Scientist: The target is the lasso peptide biosynthesis B2 protein from Xanthomonadaceae.

Target sequence: MQKPLGHYTEVVAIVLAAKLRLELLPFAQVLDRVARGRRSAGVWNASSPAPEEDRLIRAAAVFRQVRLFVPVGMRCLIDSLALVKFLQKRKLHANIVFGVAIDPFSAHCWVQAGDLVLNDTLGNVASHIPIRVV

Starting nanobody, numbered sequentially: EVQLVESGGGLVQAGGFLRLSCELRGSIASYDFIAWFRQAPGKEREFVAGMNFFTLYAEFVKGRFTISRDNAKSTVYLQMSSLKPEDTAIYFCARADFDGHLDSPDNYDYWGRGTQVTVSS

Modelled complex:
């Protein structure tokens, strides 16, 4: 029971790797790594969305639950990169969306698969206009 | 350990050009948002332009100023053209983490000392 978090060491490693890459590498290189990870998983076909959605929702929920116990500050970019990596390891594909709101200006990013927002609320996402998808 | 060093300010005639430089020293992450603010005498600091992987310009300077970054030199530039006396101010370079209200001075945790820009009529 105390280790329903059998993913703890994995999530810690993924979050720390994301944090370090953002601090040490050019941002374009970090984003290119996300894109390469998505493509290298072989053929993914959108013809079977329902079973994939269930797996996406469950995996994202596991990540979010375990993330609460990781002693690294919660930041939208670190957490989005980490979540995408966690999903890729499970052959699940999602995108990082970068959005902005105008007046007042606000910037934010989140993880999305099709219409499914995996690590934010629909209200917060809807207030932002997407400007880049990775 | 984070330091922002502005240069390139000076006196210029209306209609003229000026390029400000902000040298980024220390531990500045690739996703950090770097912005220029300005402060005229008796006024509050106001956002001018900023960038990381996207670029934002205040409405009053759009079309006249261009922000850019040279990663090899760790320097952010503000190319100013068609300068007006109203652009007279101290220009500050500042750094914030990505996410949140990037046009608010309160979101920025590191500031340079500023460089004076004076536009004569």
């Amino acid at each position: 029971m105390q280790k329903p978090l059998g993913h703890y060491t994995e999530v810690v490693a993924i979050v720390l790797a994301a944090k370090l890459r953002l601090e040490l590498l050019p941002f374009a290189q970090v984003l290119d790594r996300v894109a390469r990870g998505r493509r290298s998983a072989g053929v993914w076909n959108a013809s079977s969305p329902a079973p994939e959605e269930d797996r996406l929702i469950r995996a994202a929920a596991v990540f979010r639950q375990v993330r609460l116990f990781v002693p690294v500050g919660m930041r939208c970019l670190i957490d989005s990169l980490a979540l995408v990596k966690f999903l890729q390891k499970r052959k699940l594909h999602a995108n990082i969306v970068f959005g902005v709101a105008i007046d007042p200006f606000s910037a934010h990013c989140w993880v999305q698969a099709g219409d499914l927002v995996l690590n934010d609320t629909l209200g917060n996402v809807a207030s932002h206009i997407p400007i880049r998808v990775v | 350990e984070v330091q922002l060093v502005e240069s390139g300010g000076g006196l210029v005639q209306a209609g003229g050009f000026l390029r400000l430089s902000c040298e980024l020293r220390g531990s500045i992450a690739s996703y950090d948002f770097i912005a220029w603010f300005r402060q005229a005498p008796g006024k509050e600091r106001e956002f001018v332009a900023g960038m990381n992987f996207f670029t934002l310009y205040a409405e009053f300077v759009k079309g006249r100023f261009t922000i850019s970054r040279d990663n090899a030199k760790s320097t952010v530039y503000l190319q100013m053209s068609s300068l007006k006396p109203e652009d007279t101010a101290i220009y500050f370079c500042a750094r914030a983490d990505f996410d949140g209200h990037l046009d608010s001075p309160d979101n920025y945790d590191y500031w340079g000392r500023g460089t004076q820009v004076t536009v004569s009529s």

Every structure and every effect on binding here comes from computation, not experiment.

Does S30->L + D97->I compromise recognition of the target?

Colleague: Yes, predicted recognition suffers. The edits put hydrophobic side chains in place of polar ones in the binder's CDR1 and CDR3. Neither this design nor the start settles into a reliable pose, so there are no contacts to explain the drop. The start remains our template, the best design so far.

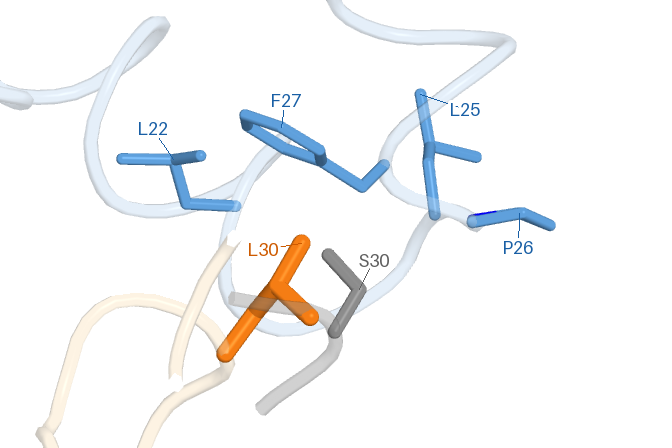
S30->L beside target L22, L25, P26 and F27, with the old side chain gray, the new one orange and target residues blue. In every panel, a dashed line is a polar contact in that particular model; a bond that most other predictions lack is treated as absent in the text.

Scientist: Would you classify D97->Y + H101->N as affinity-enhancing, affinity-reducing or neutral?

Colleague: Affinity-enhancing, by prediction, and a defined pose emerges. In CDR3, Y97 lies against target R75 and hydrogen-bonds to the backbone of target L77, while N101 only grazes the target's P104, F105 and S106. The edits arrive together, so neither can take the credit alone. Both enter the template.

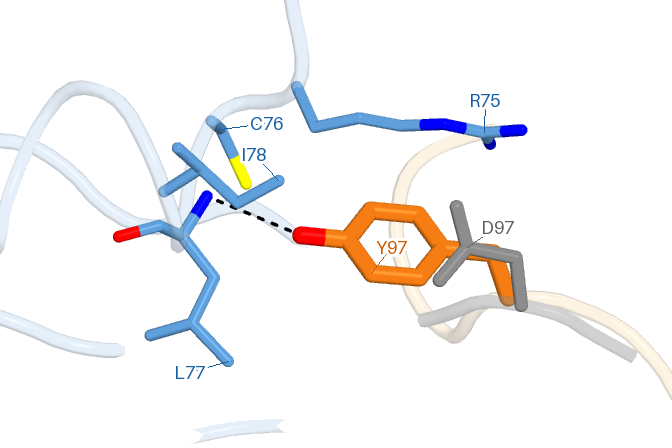
D97->Y with target R75, C76, L77 and I78.

Scientist: Is the F54->Y variant going to bind worse?

Colleague: Yes, it is expected to bind far worse. F54 in CDR2 rests on target V100, A107 and I131, a nonpolar patch of strand residues. With tyrosine, the pose becomes uncertain. The added hydroxyl may lack room or a polar partner there.

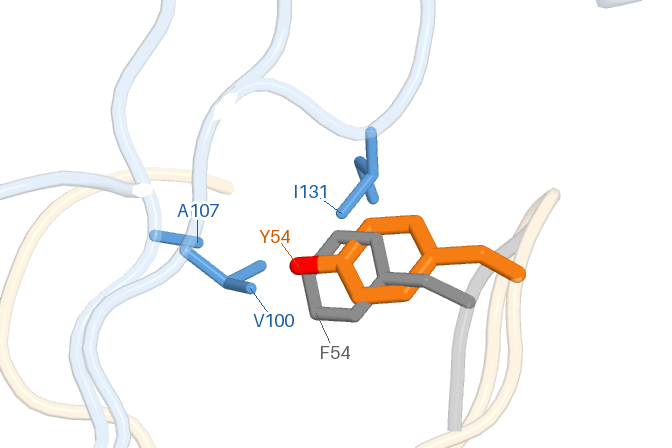
F54->Y with target V100, A107 and I131.

Scientist: Were the binder to carry L102->M, how would it fare against the template?

Colleague: Worse, in the prediction, and without a dependable pose. L102 in CDR3 shares a backbone-to-backbone hydrogen bond with target F105. Methionine could make the same bond, so that contact doesn't explain the loss.

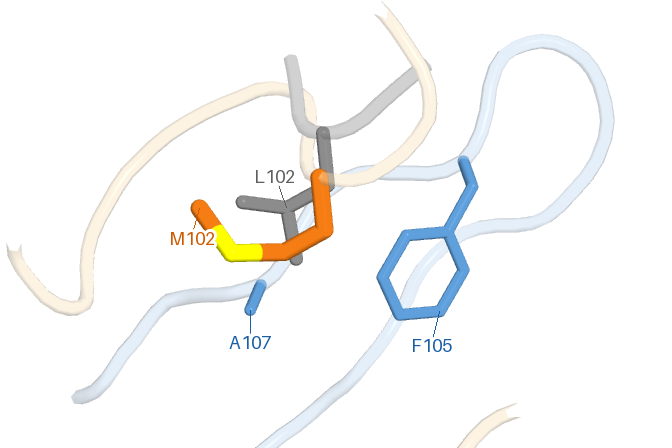
L102->M with target F105 and A107.

Scientist: What consequence does D99->M have for binding?

Colleague: Computed binding becomes much weaker. D99 in CDR3 sits against target C76 and hydrogen-bonds to target H108, whereas the methionine design finds no clear placement. A long, nonpolar side chain is a poor substitute for a carboxylate, which suggests the polar link helps position the loop.

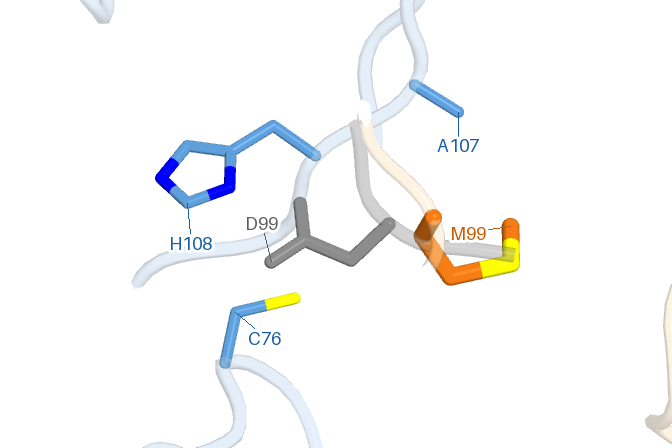
D99->M laid onto the earlier design's pose, with target C76, A107 and H108.

Scientist: If we swap in Y57->Q + L102->G, does the binder hold on any differently?

Colleague: Yes, its modelled hold is far weaker, and the pose is no longer trustworthy. In the template, Y57 in CDR2 just brushes target F105, and L102 bonds to that residue's backbone. Glycine might leave CDR3 too flexible, but the effects of the two edits can't be separated.

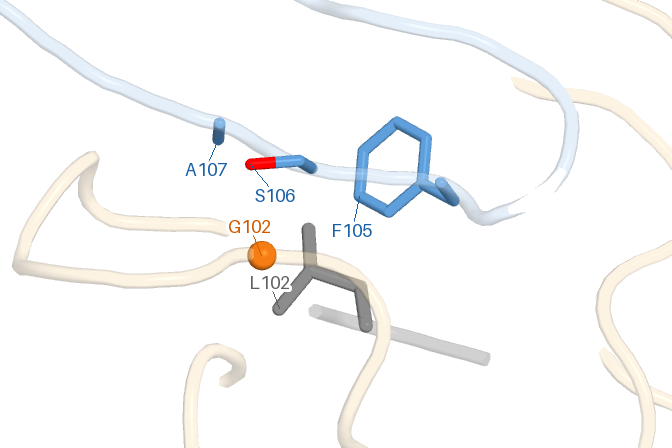
L102->G with target F105, S106 and A107.

Scientist: Does L102->R compromise recognition?

Colleague: Yes, severely, according to the prediction. The backbone bond to target F105 again gives way to an uncertain pose. Every replacement so far has fared worse, even the conservative methionine, so I infer that leucine's branched, nonpolar shape helps seat this stretch of CDR3.

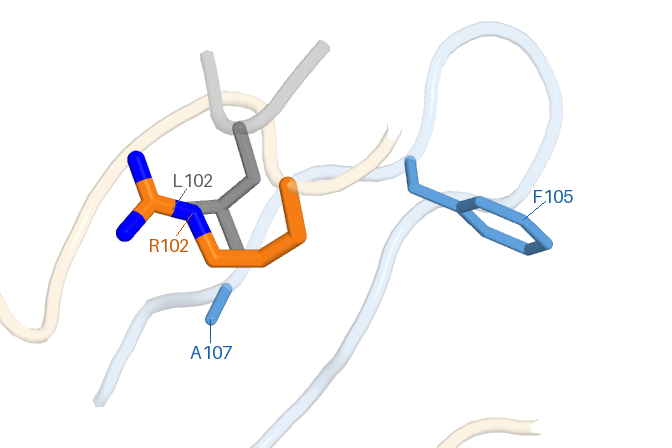
L102->R with target F105 and A107.

Scientist: How would you classify S30->D for affinity?

Colleague: As enhancing, in the model. S30 in CDR1 hydrogen-bonds to the backbone of target F27, a helix residue. Aspartate keeps that bond and also nestles against F27, so a slightly larger polar group seems to fit more snugly. Elsewhere, binder D99 gains close contact with target H108, while binder F98 loses touch with target A107. D30 joins the template.

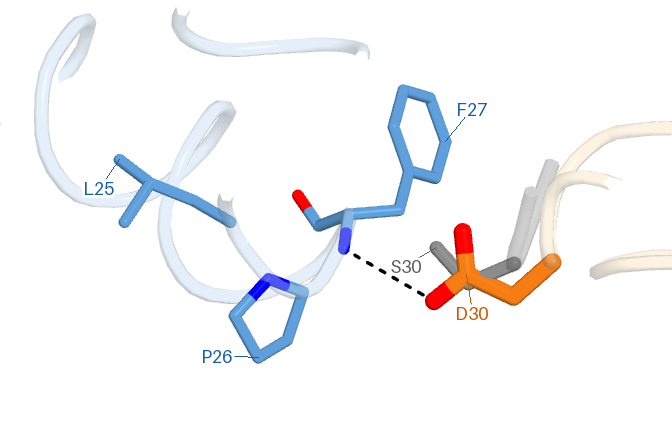
S30->D with target L25, P26 and F27.

Scientist: Is the N52->M variant going to bind worse?

Colleague: No, it is predicted to bind far better. N52 in CDR2 has no consistent partner on the target, but methionine reaches target F27, and its flexible, nonpolar chain suits an aromatic ring. Binder F53 now meets target I131 and R132, and binder F98 regains target A107 as binder F54 leaves it. The gain probably reflects both the new contact and this resettling. M52 is carried forward.

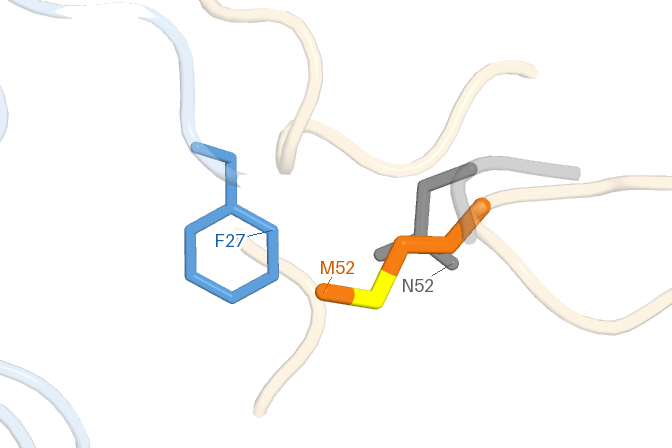
N52->M with target F27.

Scientist: How would a binder carrying F54->A fare against this template?

Colleague: Far worse, as computed, with no credible pose. Alanine removes the ring that covers target V100 and I131. Taken with the tyrosine result, this suggests the site needs a side chain that is both bulky and wholly nonpolar.

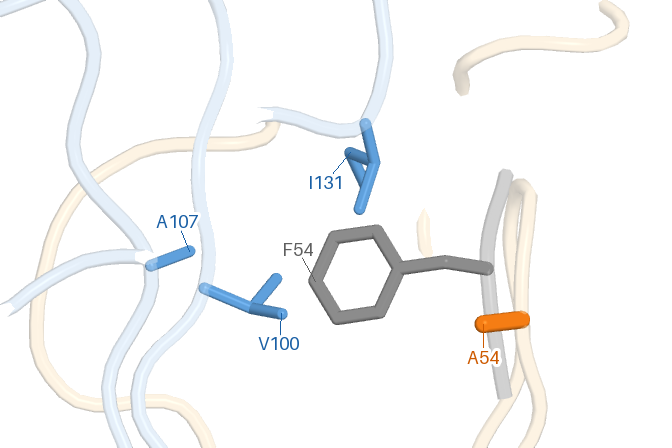
F54->A with target V100, A107 and I131.

Scientist: What does the binder edit F98->Y do to binding?

Colleague: Predicted binding weakens sharply. This CDR3 ring is surrounded by target C76, L77, A107, H108, C109 and the target's own F98. Tyrosine keeps most of these and adds a hydrogen bond to the H108 backbone, but it loses L77, and binder Y97 loses its bond to the L77 backbone too. Accommodating the hydroxyl seems to shift the loop, at a cost the new bond doesn't repay.

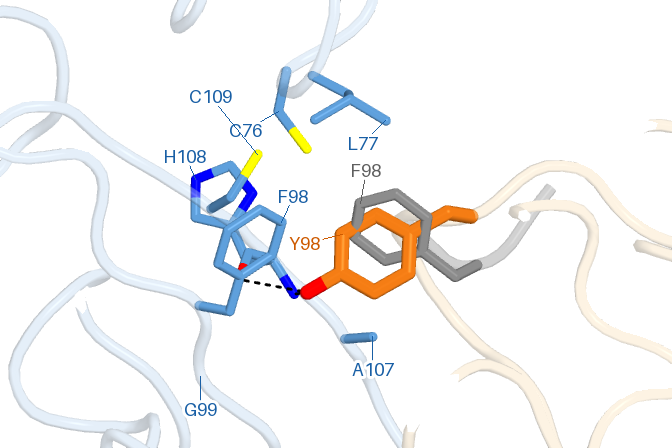
Binder F98->Y with target C76, L77, F98, A107, H108 and C109.

Scientist: If we swap in Y31->A + D99->E, does the hold change?

Colleague: Not really, it is modelled as about the same. Y31 in CDR1 touches target L22, F27 and L77, while alanine retains only F27. E99 stays against target C76, reaches target R75, and trades the hydrogen bond to H108 for one to the C76 backbone.

Binder A29, D30 and L102 gain contacts with target E23, P26 and A107, respectively. Meanwhile, binder Y97 loses its bond to target L77, and binder F98 slips off target C76 and L77. Gains and losses may cancel, and the template stays.

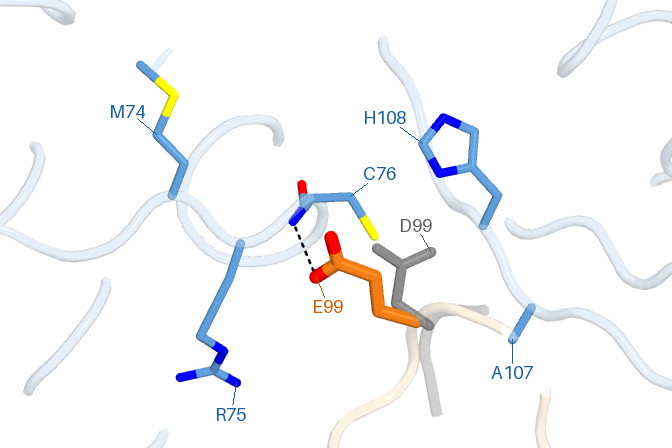
D99->E with target R75, C76, A107 and H108.

Scientist: Does Y57->L compromise recognition?

Colleague: No, predicted recognition is essentially unaffected. Tyrosine and leucine both merely skim target F105, so this position appears peripheral, with little aromatic contact to lose. The template keeps Y57.

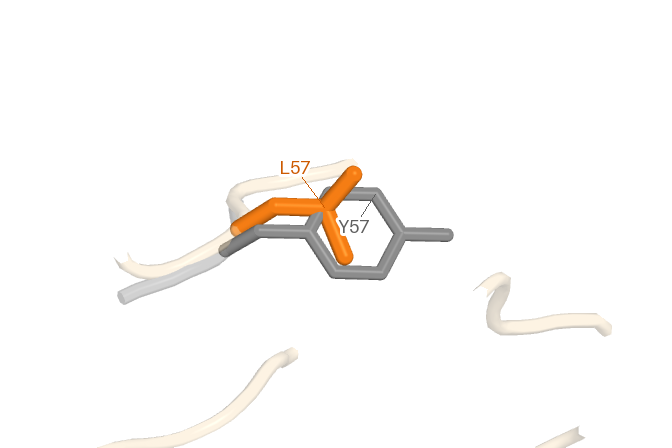
Y57->L, with no target residue close enough to be drawn.

Scientist: Is Y97->D affinity-enhancing, affinity-reducing or neutral?

Colleague: Neutral, by prediction. Restoring the original aspartate gives up tyrosine's contacts with target R75 and C76 and its bond to the L77 backbone, but creates a salt bridge with R75. These look like comparable ways of engaging an arginine. Y97 stays, though it seems dispensable in this template.

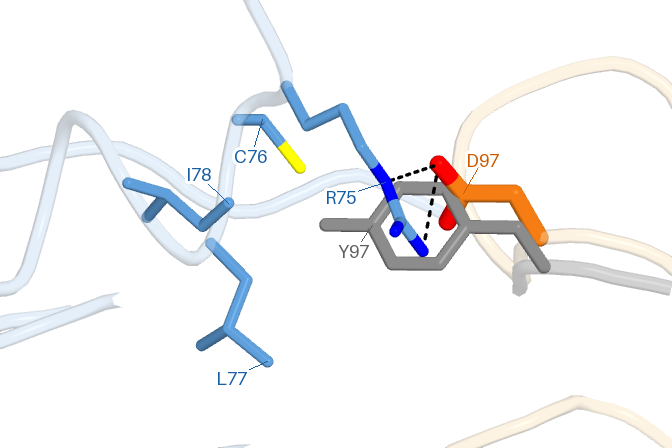
Y97->D with target R75, C76, L77 and I78.

Scientist: Is the Y57->F variant going to bind worse?

Colleague: No, it is expected to bind about equally. Without the hydroxyl, the ring still makes only glancing contact with target F105, which again points to a tolerant edge position. The template is unchanged.

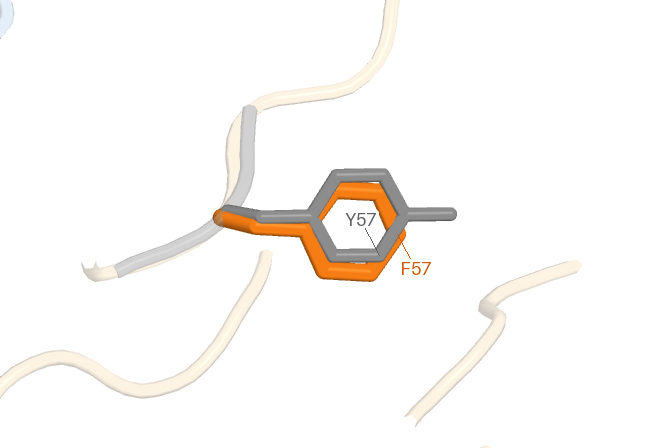
Y57->F, with no target residue close enough to be drawn.

Scientist: Were the binder to carry F98->D, how would it fare?

Colleague: Far worse than the template in the prediction, with no reliable pose. A short, charged group replaces the ring lodged among target C76, L77, F98, A107, H108 and C109. Like tyrosine, it brings polarity into a largely nonpolar pocket, and it would probably leave much of that space empty.

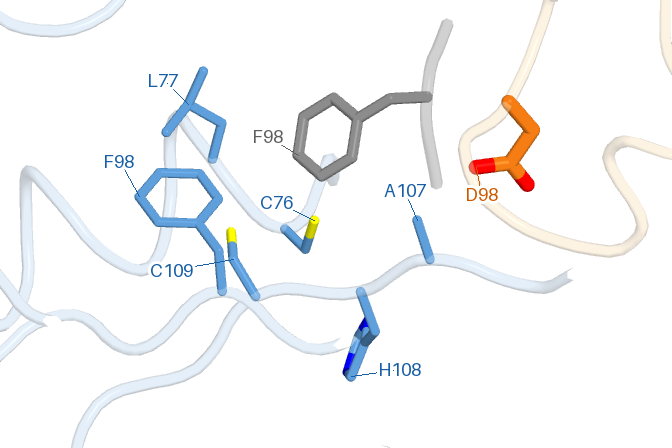
Binder F98->D laid onto the earlier design's pose, with target C76, L77, F98, A107, H108 and C109.

Scientist: What consequence does D99->E have on its own?

Colleague: Computed binding becomes weaker. Glutamate preserves the contact with target C76 and the hydrogen bond to target H108, and even adds a bond to the C76 backbone, so the contacts don't explain the decline. Since methionine also fared worse, aspartate's short reach may matter. The earlier neutral pairing hints that Y31->A offsets the cost.

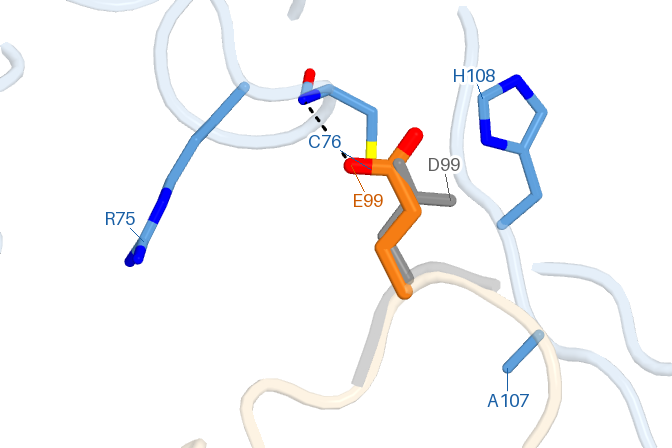
D99->E with target R75, C76, A107 and H108.

Scientist: Which design is best overall?

Colleague: The one carrying S30->D + N52->M + D97->Y + H101->N. It is predicted to bind far better than the start, with a well-defined interface.

Final sequence: EVQLVESGGGLVQAGGFLRLSCELRGSIADYDFIAWFRQAPGKEREFVAGMMFFTLYAEFVKGRFTISRDNAKSTVYLQMSSLKPEDTAIYFCARAYFDGNLDSPDNYDYWGRGTQVTVSS

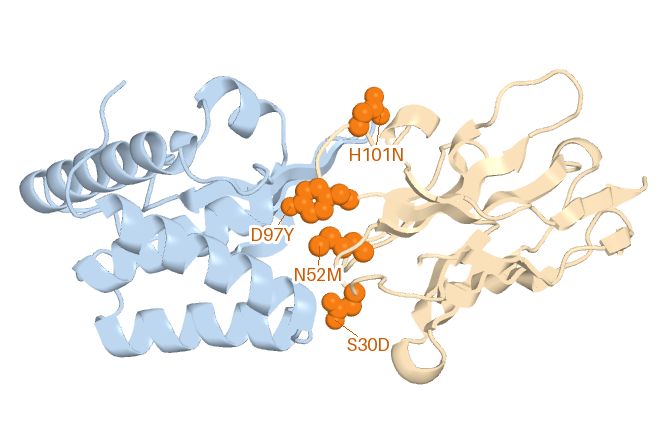
The whole final complex, with the target pale blue, the binder pale orange and the side chains that differ from the start as orange spheres.

Scientist: So what does this target want from a binder?

Colleague: The predictions favor a nonpolar core with well-placed polar bonds around it. Binder F98 fills the pocket between the target's C76–L77 helix segment and its strands, and F54 covers target V100 and I131. Both positions favor phenylalanine. Target F27 is met by binder Y31, F53, a hydrophobic M52 and a hydrogen-bonding D30.

In CDR3, the predictions prefer a short acid at 99 facing target H108, and leucine at 102. The backbones of binder G100 and L102 bond to the target's F105–A107 stretch, while binder F47, L56, L102 and D103 surround target F105. Position 97 accepts tyrosine or aspartate beside target R75, and position 57 tolerates tyrosine, leucine or phenylalanine.

The predictions disfavor adding a hydroxyl at 54 or 98, shrinking 54, putting an acid at 98, lengthening 99 on its own, and replacing L102. An extra hydrogen bond is no guarantee of better predicted binding, especially if it disturbs the fit around it.